# Mutating a minibinder against an AraC family regulator from Tateyamaria

The target was an AraC family transcriptional regulator from Tateyamaria, or possibly one domain of it.

Target sequence: MADLFTLPAETLGGVIDTVPFAKRFQLIPDVFGRMDSAMAQAGIFFAGPQTALYRVTGEDMDIRIGVALRKPMPGFEMFDVAETRALHMRHHGAFDTLPQVYQALTAEVEARGLTRTGWAREVYRFMASESSLNICDVYMDVATA

The starting binder was a helical miniprotein of 63 residues.

Starting sequence: GEEIIRMAMELMKKDPKVAKSVKKAVAEVREKSKKMGMGGRIDMKLLTLALSPIIIYYYLQKS

Here is the predicted structure of the unmutated complex.
Amino acid sequence: MADLFTLPAETLGGVIDTVPFAKRFQLIPDVFGRMDSAMAQAGIFFAGPQTALYRVTGEDMDIRIGVALRKPMPGFEMFDVAETRALHMRHHGAFDTLPQVYQALTAEVEARGLTRTGWAREVYRFMASESSLNICDVYMDVATA
Amino acid sequence: GEEIIRMAMELMKKDPKVAKSVKKAVAEVREKSKKMGMGGRIDMKLLTLALSPIIIYYYLQKS
């Protein structure tokens, strides 16, 4: 069941890029892998969940990938995520089944007469060794009235 | 699994760009499956992984 939330503003550290849509999903694990290594090197063991935000713009995608870093790390940018409203659904399972979540969220946006901003985000709450146990919160941002 | 493939097939009927992307993805997965020693069989996990981004792109564009 999809629920509306007001997502608070937050500051993340990571990568901001514009990439062809075809390359988007290789970039996400690459960035998180590089960040994990840099955080370990810096003695940073906790920074909240890994987050990817993106918006499709034609054949390209604006993408922002990060975690809630308290201070800048070399090789990564700090960026702000504004407070927003979003339709939310939690996905339990392997990430190759995420399309079902996007279908359901899209249908609910339409059913409620909501207007998307174009942004969506994935918050990776739990990454299990058995991928069927993964948890990802998916948000589709919607305009305020 | 099987639901993702069904979704992709349904979207192929609705959108020529999706159809082109799905056909390309199937061809690429078929070649990868051969290299993995699957004979003529397609690795269904690889196929699901390749189709998922195409379906997500469709829905992100739609709304």
């Amino acid at each position: 069941m999809a629920d509306l939330f007001t997502l608070p503003a937050e500051t993340l550290g990571g990568v901001i890029d514009t990439v062809p849509f075809a390359k988007r999903f290789q970039l996400i694990p690459d960035v998180f892998g590089r960040m994990d290594s840099a955080m370990a090197q810096a003695g940073i063991f906790f920074a909240g969940p890994q987050t990817a935000l993106y918006r499709v713009t034609g054949e390209d995608m604006d993408i922002r990938i990060g975690v809630a870093l308290r201070k800048p790390m070399p090789g990564f940018e700090m960026f702000d995520v504004a407070e927003t409203r979003a339709l939310h659904m939690r996905h339990h399972g392997a990430f190759d089944t995420l399309p079902q979540v996007y279908q359901a969220l899209t249908a609910e946006v339409e059913a409620r007469g909501l207007t998307r901003t174009g942004w969506a985000r994935e918050v990776y709450r739990f990454m299990a060794s058995e991928s069927s146990l993964n948890i990802c919160d998916v948000y589709m941002d919607v305009a305020t009235a | 699994g099987e639901e993702i493939i069904r979704m992709a097939m349904e979207l192929m009927k609705k959108d020529p760009k999706v159809a082109k992307s799905v056909k390309k993805a199937v061809a690429e997965v078929r070649e990868k499956s051969k290299k993995m020693g699957m004979g003529g069989r397609i690795d269904m996990k690889l196929l699901t992984l390749a189709l998922s981004p195409i379906i997500i792109y469709y829905y992100l564009q739609k709304s």

The site combined helical target residues, including F21, F25, P99, Q100, Y102 and Q103, with strand residues Y54 and V56 and loop residues such as G58, D96 and R116. The binder's first helix lay against target T97, P99, Q100 and Q103, while its third ran from D96 across P99 and Y102 to the strands.

All structures and binding outcomes here were computed predictions, not measurements. Each candidate was made from the working design, the best up to that point, and compared with it.

## M7H and S63E

M7H with S63E gave a poorer predicted binder, which was set aside. In the binder's first helix, M7 had covered target P99, Q100 and Q103, whereas the shorter, more polar histidine reached only Q103. Binder E3 also lost target Q100, and I4 lost T97. The terminal S63 had only grazed target E110, and glutamate found no stable partner. Lost packing was a plausible cause, though neither mutation was tested alone.

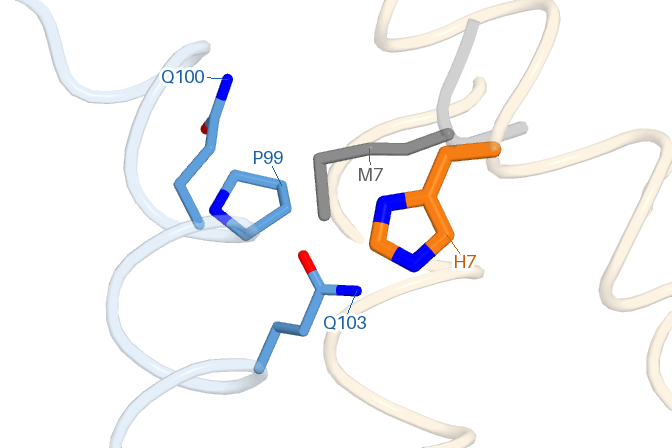
M7H beside target P99, Q100 and Q103, with the old side chain gray, the new one orange and target residues blue. The close-ups each come from a single predicted structure, whose polar contacts are dashed; a bond that most other predictions lack is treated as absent in the text.

## E3M and L60Y

Predicted affinity decreased sharply with E3M and L60Y, and no reliable pose emerged. Binder E3 had rested on target Q100. L60, late in the third helix, had fitted against target Y54, V56 and Y102, its backbone hydrogen bonding to R116. Tyrosine may have been too large there, but E3M could also have contributed.

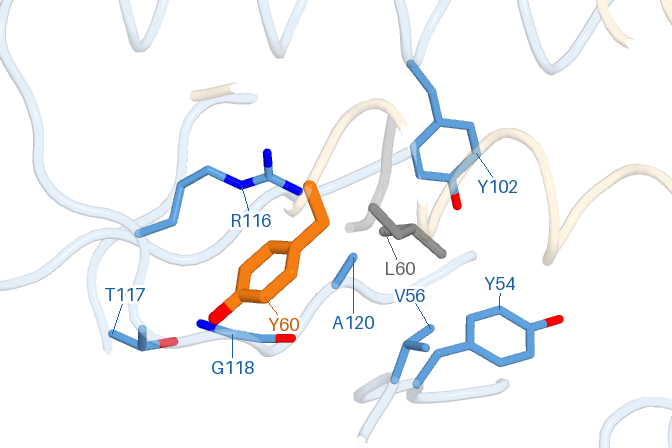
L60Y among target Y54, V56, Y102 and R116.

## K45Y, Y57K and Y59D

Combining K45Y, Y57K and Y59D made the modelled interaction much weaker, leaving the binder without a convincing placement. Binder K45 had only brushed target D96. Y57, however, had packed on target F21 and V56 and hydrogen bonded to the G58 backbone, while Y59 had lain along Y102, Q103 and T106, hydrogen bonding to Q103. Replacing both rings with charged side chains probably removed much of that support.

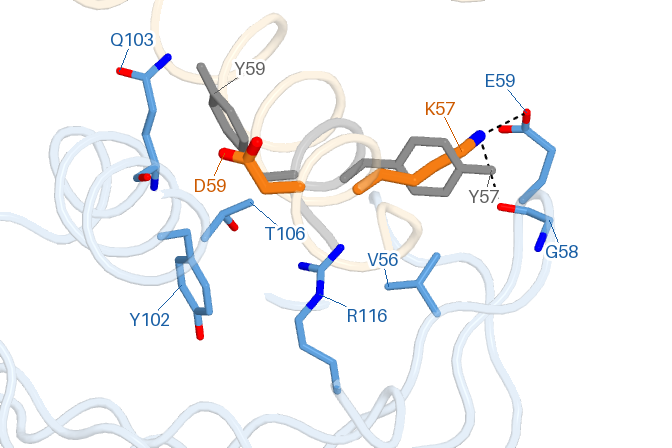
Y59D and Y57K with target V56, G58, Y102, Q103 and T106.

## P53S and L60Q

P53S with L60Q produced a better predicted binder, which became the working design. Serine kept proline's contact with target F25 and restored a backbone NH within the third helix, which may have steadied it. Glutamine still packed on target Y54 and Y102 and hydrogen bonded to R116, as the leucine backbone had, although both it and binder Q61 came away from V56. This candidate alone could not apportion the gain.

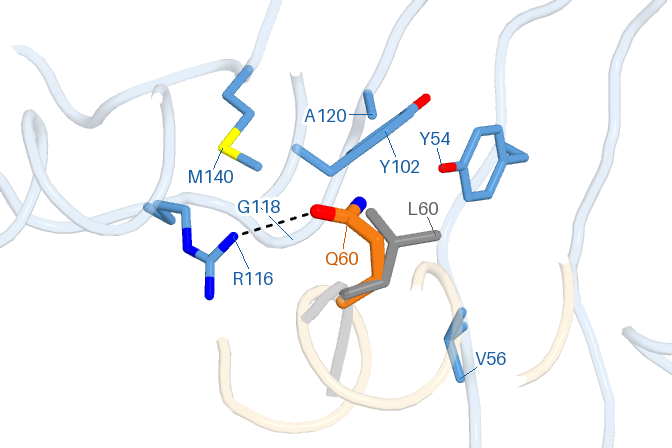
L60Q near target Y54, V56, Y102 and R116.

## G1S, M36E and I42E

With G1S, M36E and I42E, predicted affinity increased, and all three were carried forward. The positions, at the binder's N terminus and in its second and third helices, had no persistent target contact before or after, so contacts did not explain the gain. Glutamates in place of hydrophobic residues may have suited the binder's own surface or overall charge.

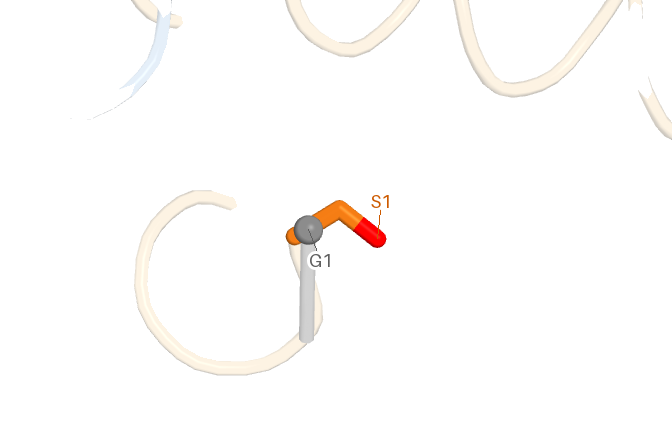
G1S, with no target residue close enough to be drawn.

## K34R, T48V and Y57H

The candidate carrying K34R, T48V and Y57H was a far poorer predicted binder. Binder position 34 stayed clear of the target, and valine at 48 touched target D96 as threonine had. Histidine at 57 retained target F21, V56, E59 and the hydrogen bond to the G58 backbone, but no longer packed on G58. Binder S53 also lost target F25. These modest shifts did not obviously account for so large a drop.

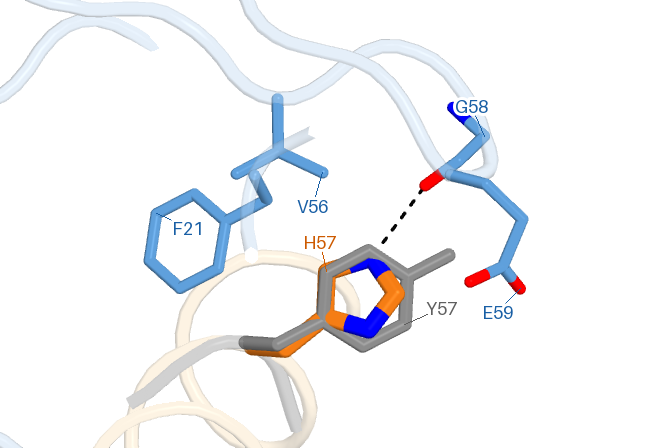
Y57H against target F21, V56, G58 and E59.

## Y57H

On its own, Y57H weakened the modelled interaction, though less severely. Again the hydrogen bond survived while packing on target G58 was lost, as was binder S53's contact with F25. New contacts, including binder I56 with target L98, did not compensate. The larger tyrosine ring apparently filled this spot better.

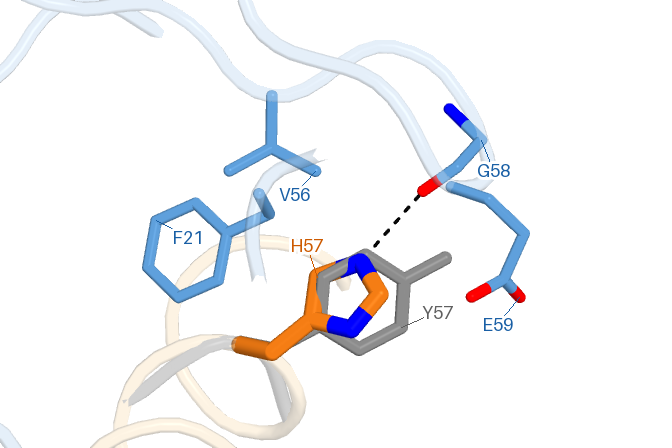
Y57H with target F21, V56, G58 and E59 around it.

## L49R and I56V

Predicted affinity fell with L49R and I56V. Binder L49 had by now spanned target F25 and D96, but arginine kept only F25, forming no salt bridge with the aspartate. Valine preserved isoleucine's contacts with target F21, P99 and Y102, but offered less hydrophobic volume. Binder S52 and S53 both lost F25, suggesting that the third helix sat less snugly.

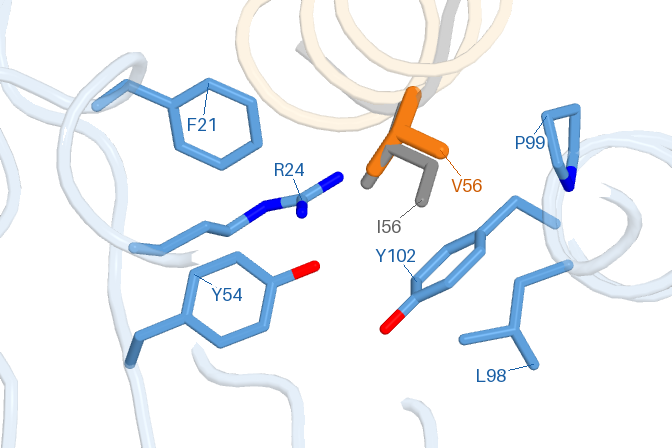
I56V among target F21, L98, P99 and Y102.

## Q60L

Restoring leucine with Q60L gave a poorer predicted binder, so glutamine stayed. Both residues packed on target Y54 and Y102. Leucine added V56 and a backbone hydrogen bond to R116, and binder Q61 regained V56, so the contacts alone would have suggested the opposite result. A polar amide may simply have been the better neighbour for tyrosine hydroxyls and an arginine.

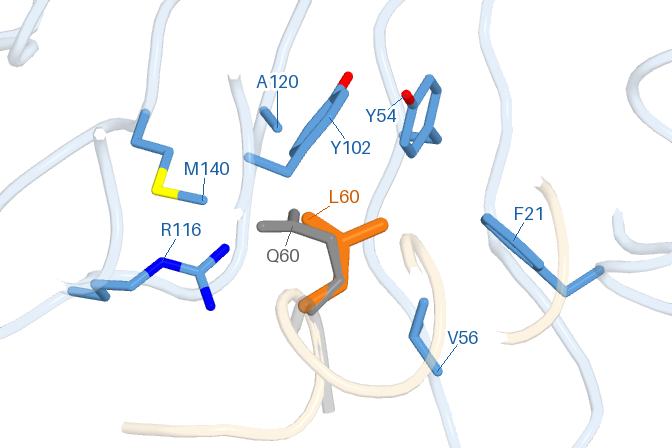
Q60L beside target Y54, V56, Y102 and R116.

## I4L, T48L and S52Y

The modelled interaction became much weaker with I4L, T48L and S52Y. Binder S52 had nestled against target F25, D96 and P99, hydrogen bonding to the D96 backbone. Tyrosine reached F95 and L98 and bonded to R24, but gave up D96. Leucine at 48 also left D96, and leucine at 4 exchanged T97 for D96. The added bulk probably disturbed a close fit against this target loop.

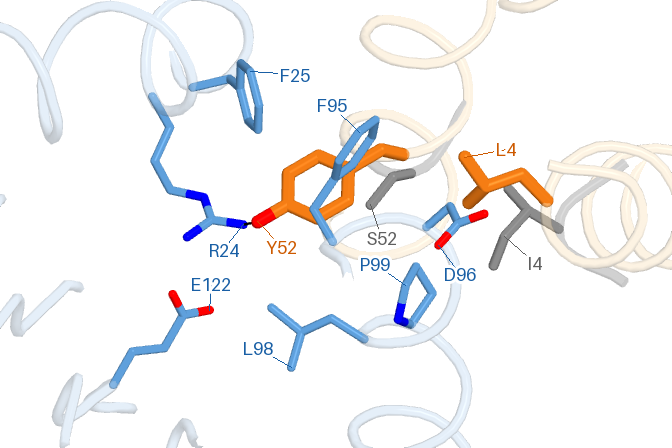
S52Y and I4L with target R24, F25, F95, D96, L98 and P99.

## T48V

T48V alone left predicted affinity essentially unchanged and was not adopted. Valine, with nearly the shape of threonine, packed on target D96 just as before, implying that the hydroxyl at this third-helix position contributed little.

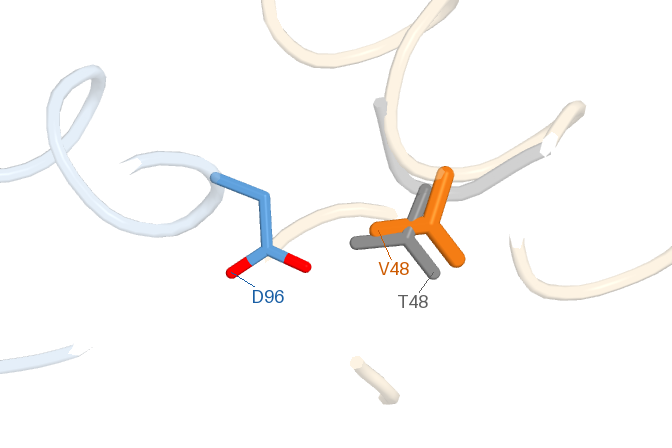
T48V next to target D96.

## M7T and S53Y

M7T and S53Y together made a much poorer predicted binder, with no dependable bound arrangement. Threonine probably lacked binder M7's reach across target P99, Q100 and Q103, and tyrosine may have collided with target F25, where S53 had fitted. Either could have been responsible.

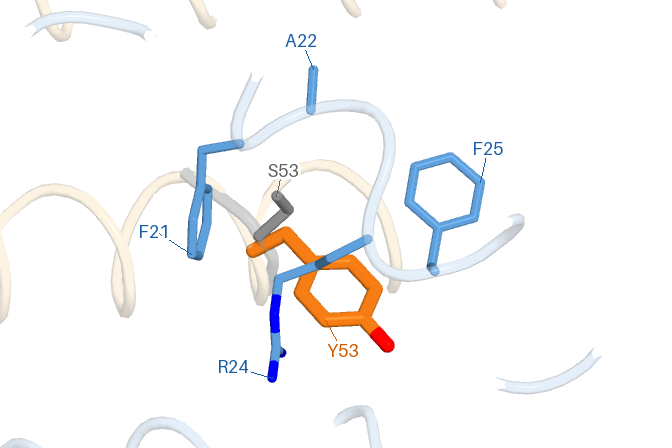
S53Y near target F21, A22, R24 and F25.

## I56Y, Q60A and K62R

Predicted affinity dropped steeply with I56Y, Q60A and K62R, and the binder could not be placed with confidence. Binder I56 had sat between target F21, P99 and Y102, where tyrosine may not have had room. Alanine removed most of the side chain that met target Y54 and Y102, while K62, in the binder's tail, had only skimmed R116. Their separate effects remained unresolved.

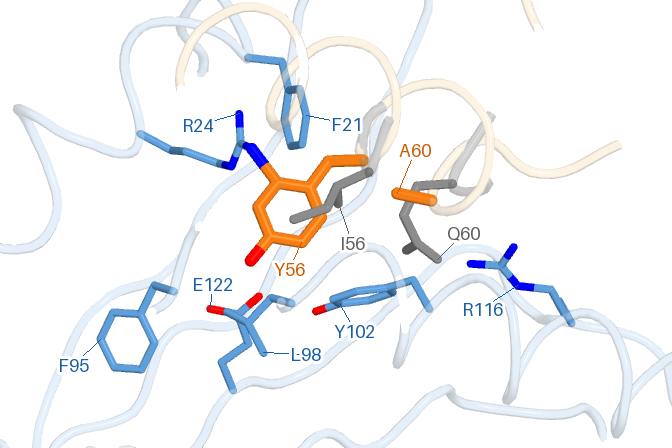
I56Y and Q60A with target F21, R24, L98, Y102 and R116.

## E3R and I4A

E3R with I4A greatly weakened the modelled interaction. In the first helix, arginine still lay on target Q100, but alanine lost isoleucine's packing on T97 and P99 and scarcely reached D96. Binder S52 also stopped packing on target F25 and D96. I4 may have helped seat both helices, although the charge reversal at position 3 could also have mattered.

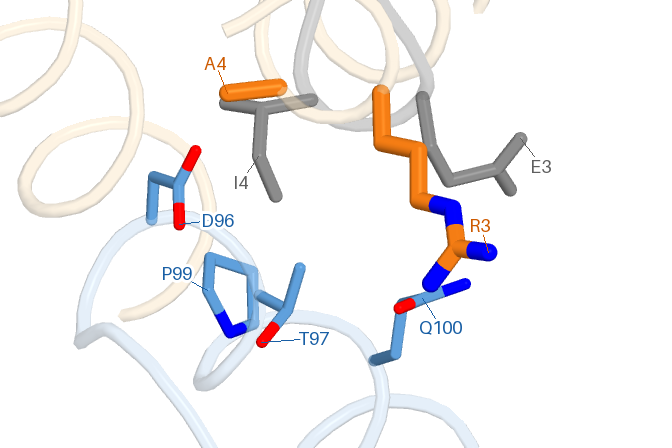
I4A and E3R beside target D96, T97, P99 and Q100.

## T48V and S53P

Pairing T48V with S53P gave a far poorer predicted binder and no trustworthy pose. Binder T48 had touched target D96, and S53 had touched F25. Since T48V alone had been neutral, proline was the likely cause, perhaps by straining the third helix. The starting design had accommodated P53, so the penalty presumably depended on the surrounding sequence.

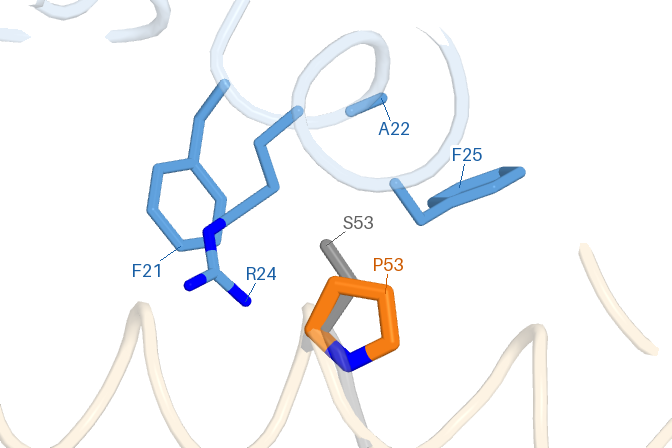
S53P with target F21, A22, R24 and F25.

## E3I, L49I and I55V

Predicted affinity decreased with E3I, L49I and I55V. Binder position 3 still met target Q100 and position 55 still met P99, but isoleucine at 49 kept only F25 and lost D96. Binder I4 left target T97, and S52 no longer packed on F25 or D96. Together, the new beta-branched side chains seemed to loosen the fit along the target loop.

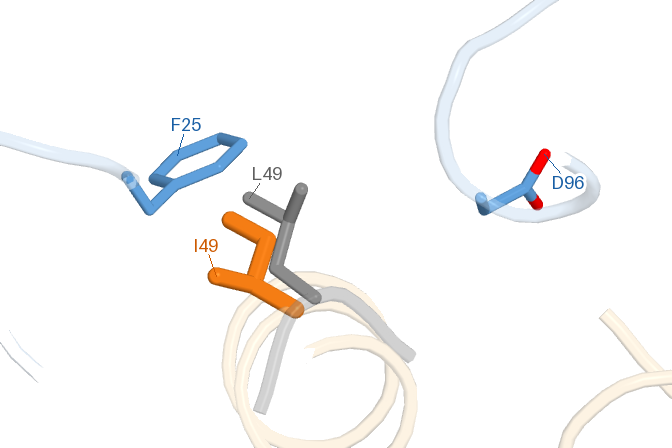
L49I beside target F25 and D96.

## Q61T

Q61T strengthened the modelled interaction and was kept. At the end of the binder's third helix, glutamine had made only glancing contact with target V56, whereas threonine packed against it. Its compact branch and methyl group probably suited the small hydrophobic surface.

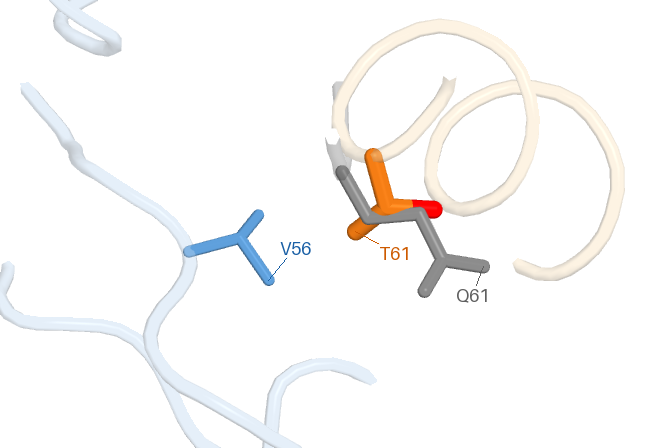
Q61T next to target V56.

## The final design

The best design overall carried G1S, M36E, I42E, P53S, L60Q and Q61T. It was a far better predicted binder than the starting sequence, and its interface was modelled with confidence.

Final sequence: SEEIIRMAMELMKKDPKVAKSVKKAVAEVREKSKKEGMGGREDMKLLTLALSSIIIYYYQTKS

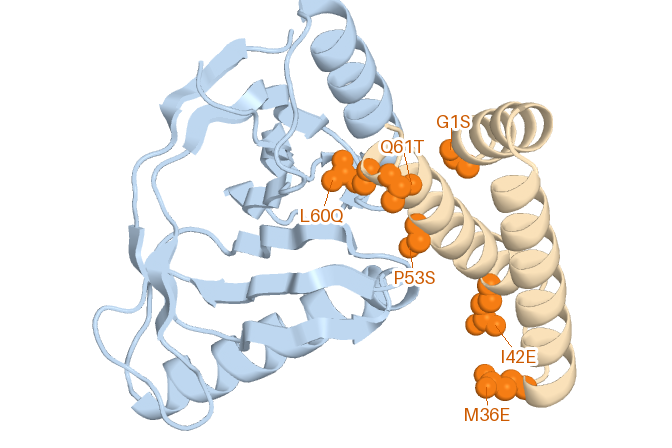
The final complex, with the target pale blue, the binder pale orange and side chains that differ from the start as orange spheres.

## What this target wants from a binder

The predictions favored aliphatic packing around target P99, supplied by binder I4 and M7 in the first helix and I55 and I56 in the third. Beside target F25 and D96, they favored leucine at binder position 49 and small residues at 52 and 53, with S52 hydrogen bonding to the D96 backbone. Position 48 accepted threonine or valine.

Further along, the preferred designs kept binder Y57 against target F21, V56 and G58, and Y59 against Y102, Q103 and T106. Single mutations supported tyrosine over histidine at 57, glutamine over leucine at 60 near target Y54, Y102 and R116, and threonine over glutamine at 61 against V56. The other preferences were less certain because they rested on combined mutations.

The predictions argued against proline at binder position 53 and, more tentatively, against aromatic bulk at 52, 53, 56 or 60, shorter side chains at 4 or 7, and charges replacing Y57 and Y59. Additional contacts did not reliably raise predicted affinity, and positions away from the interface could influence it too.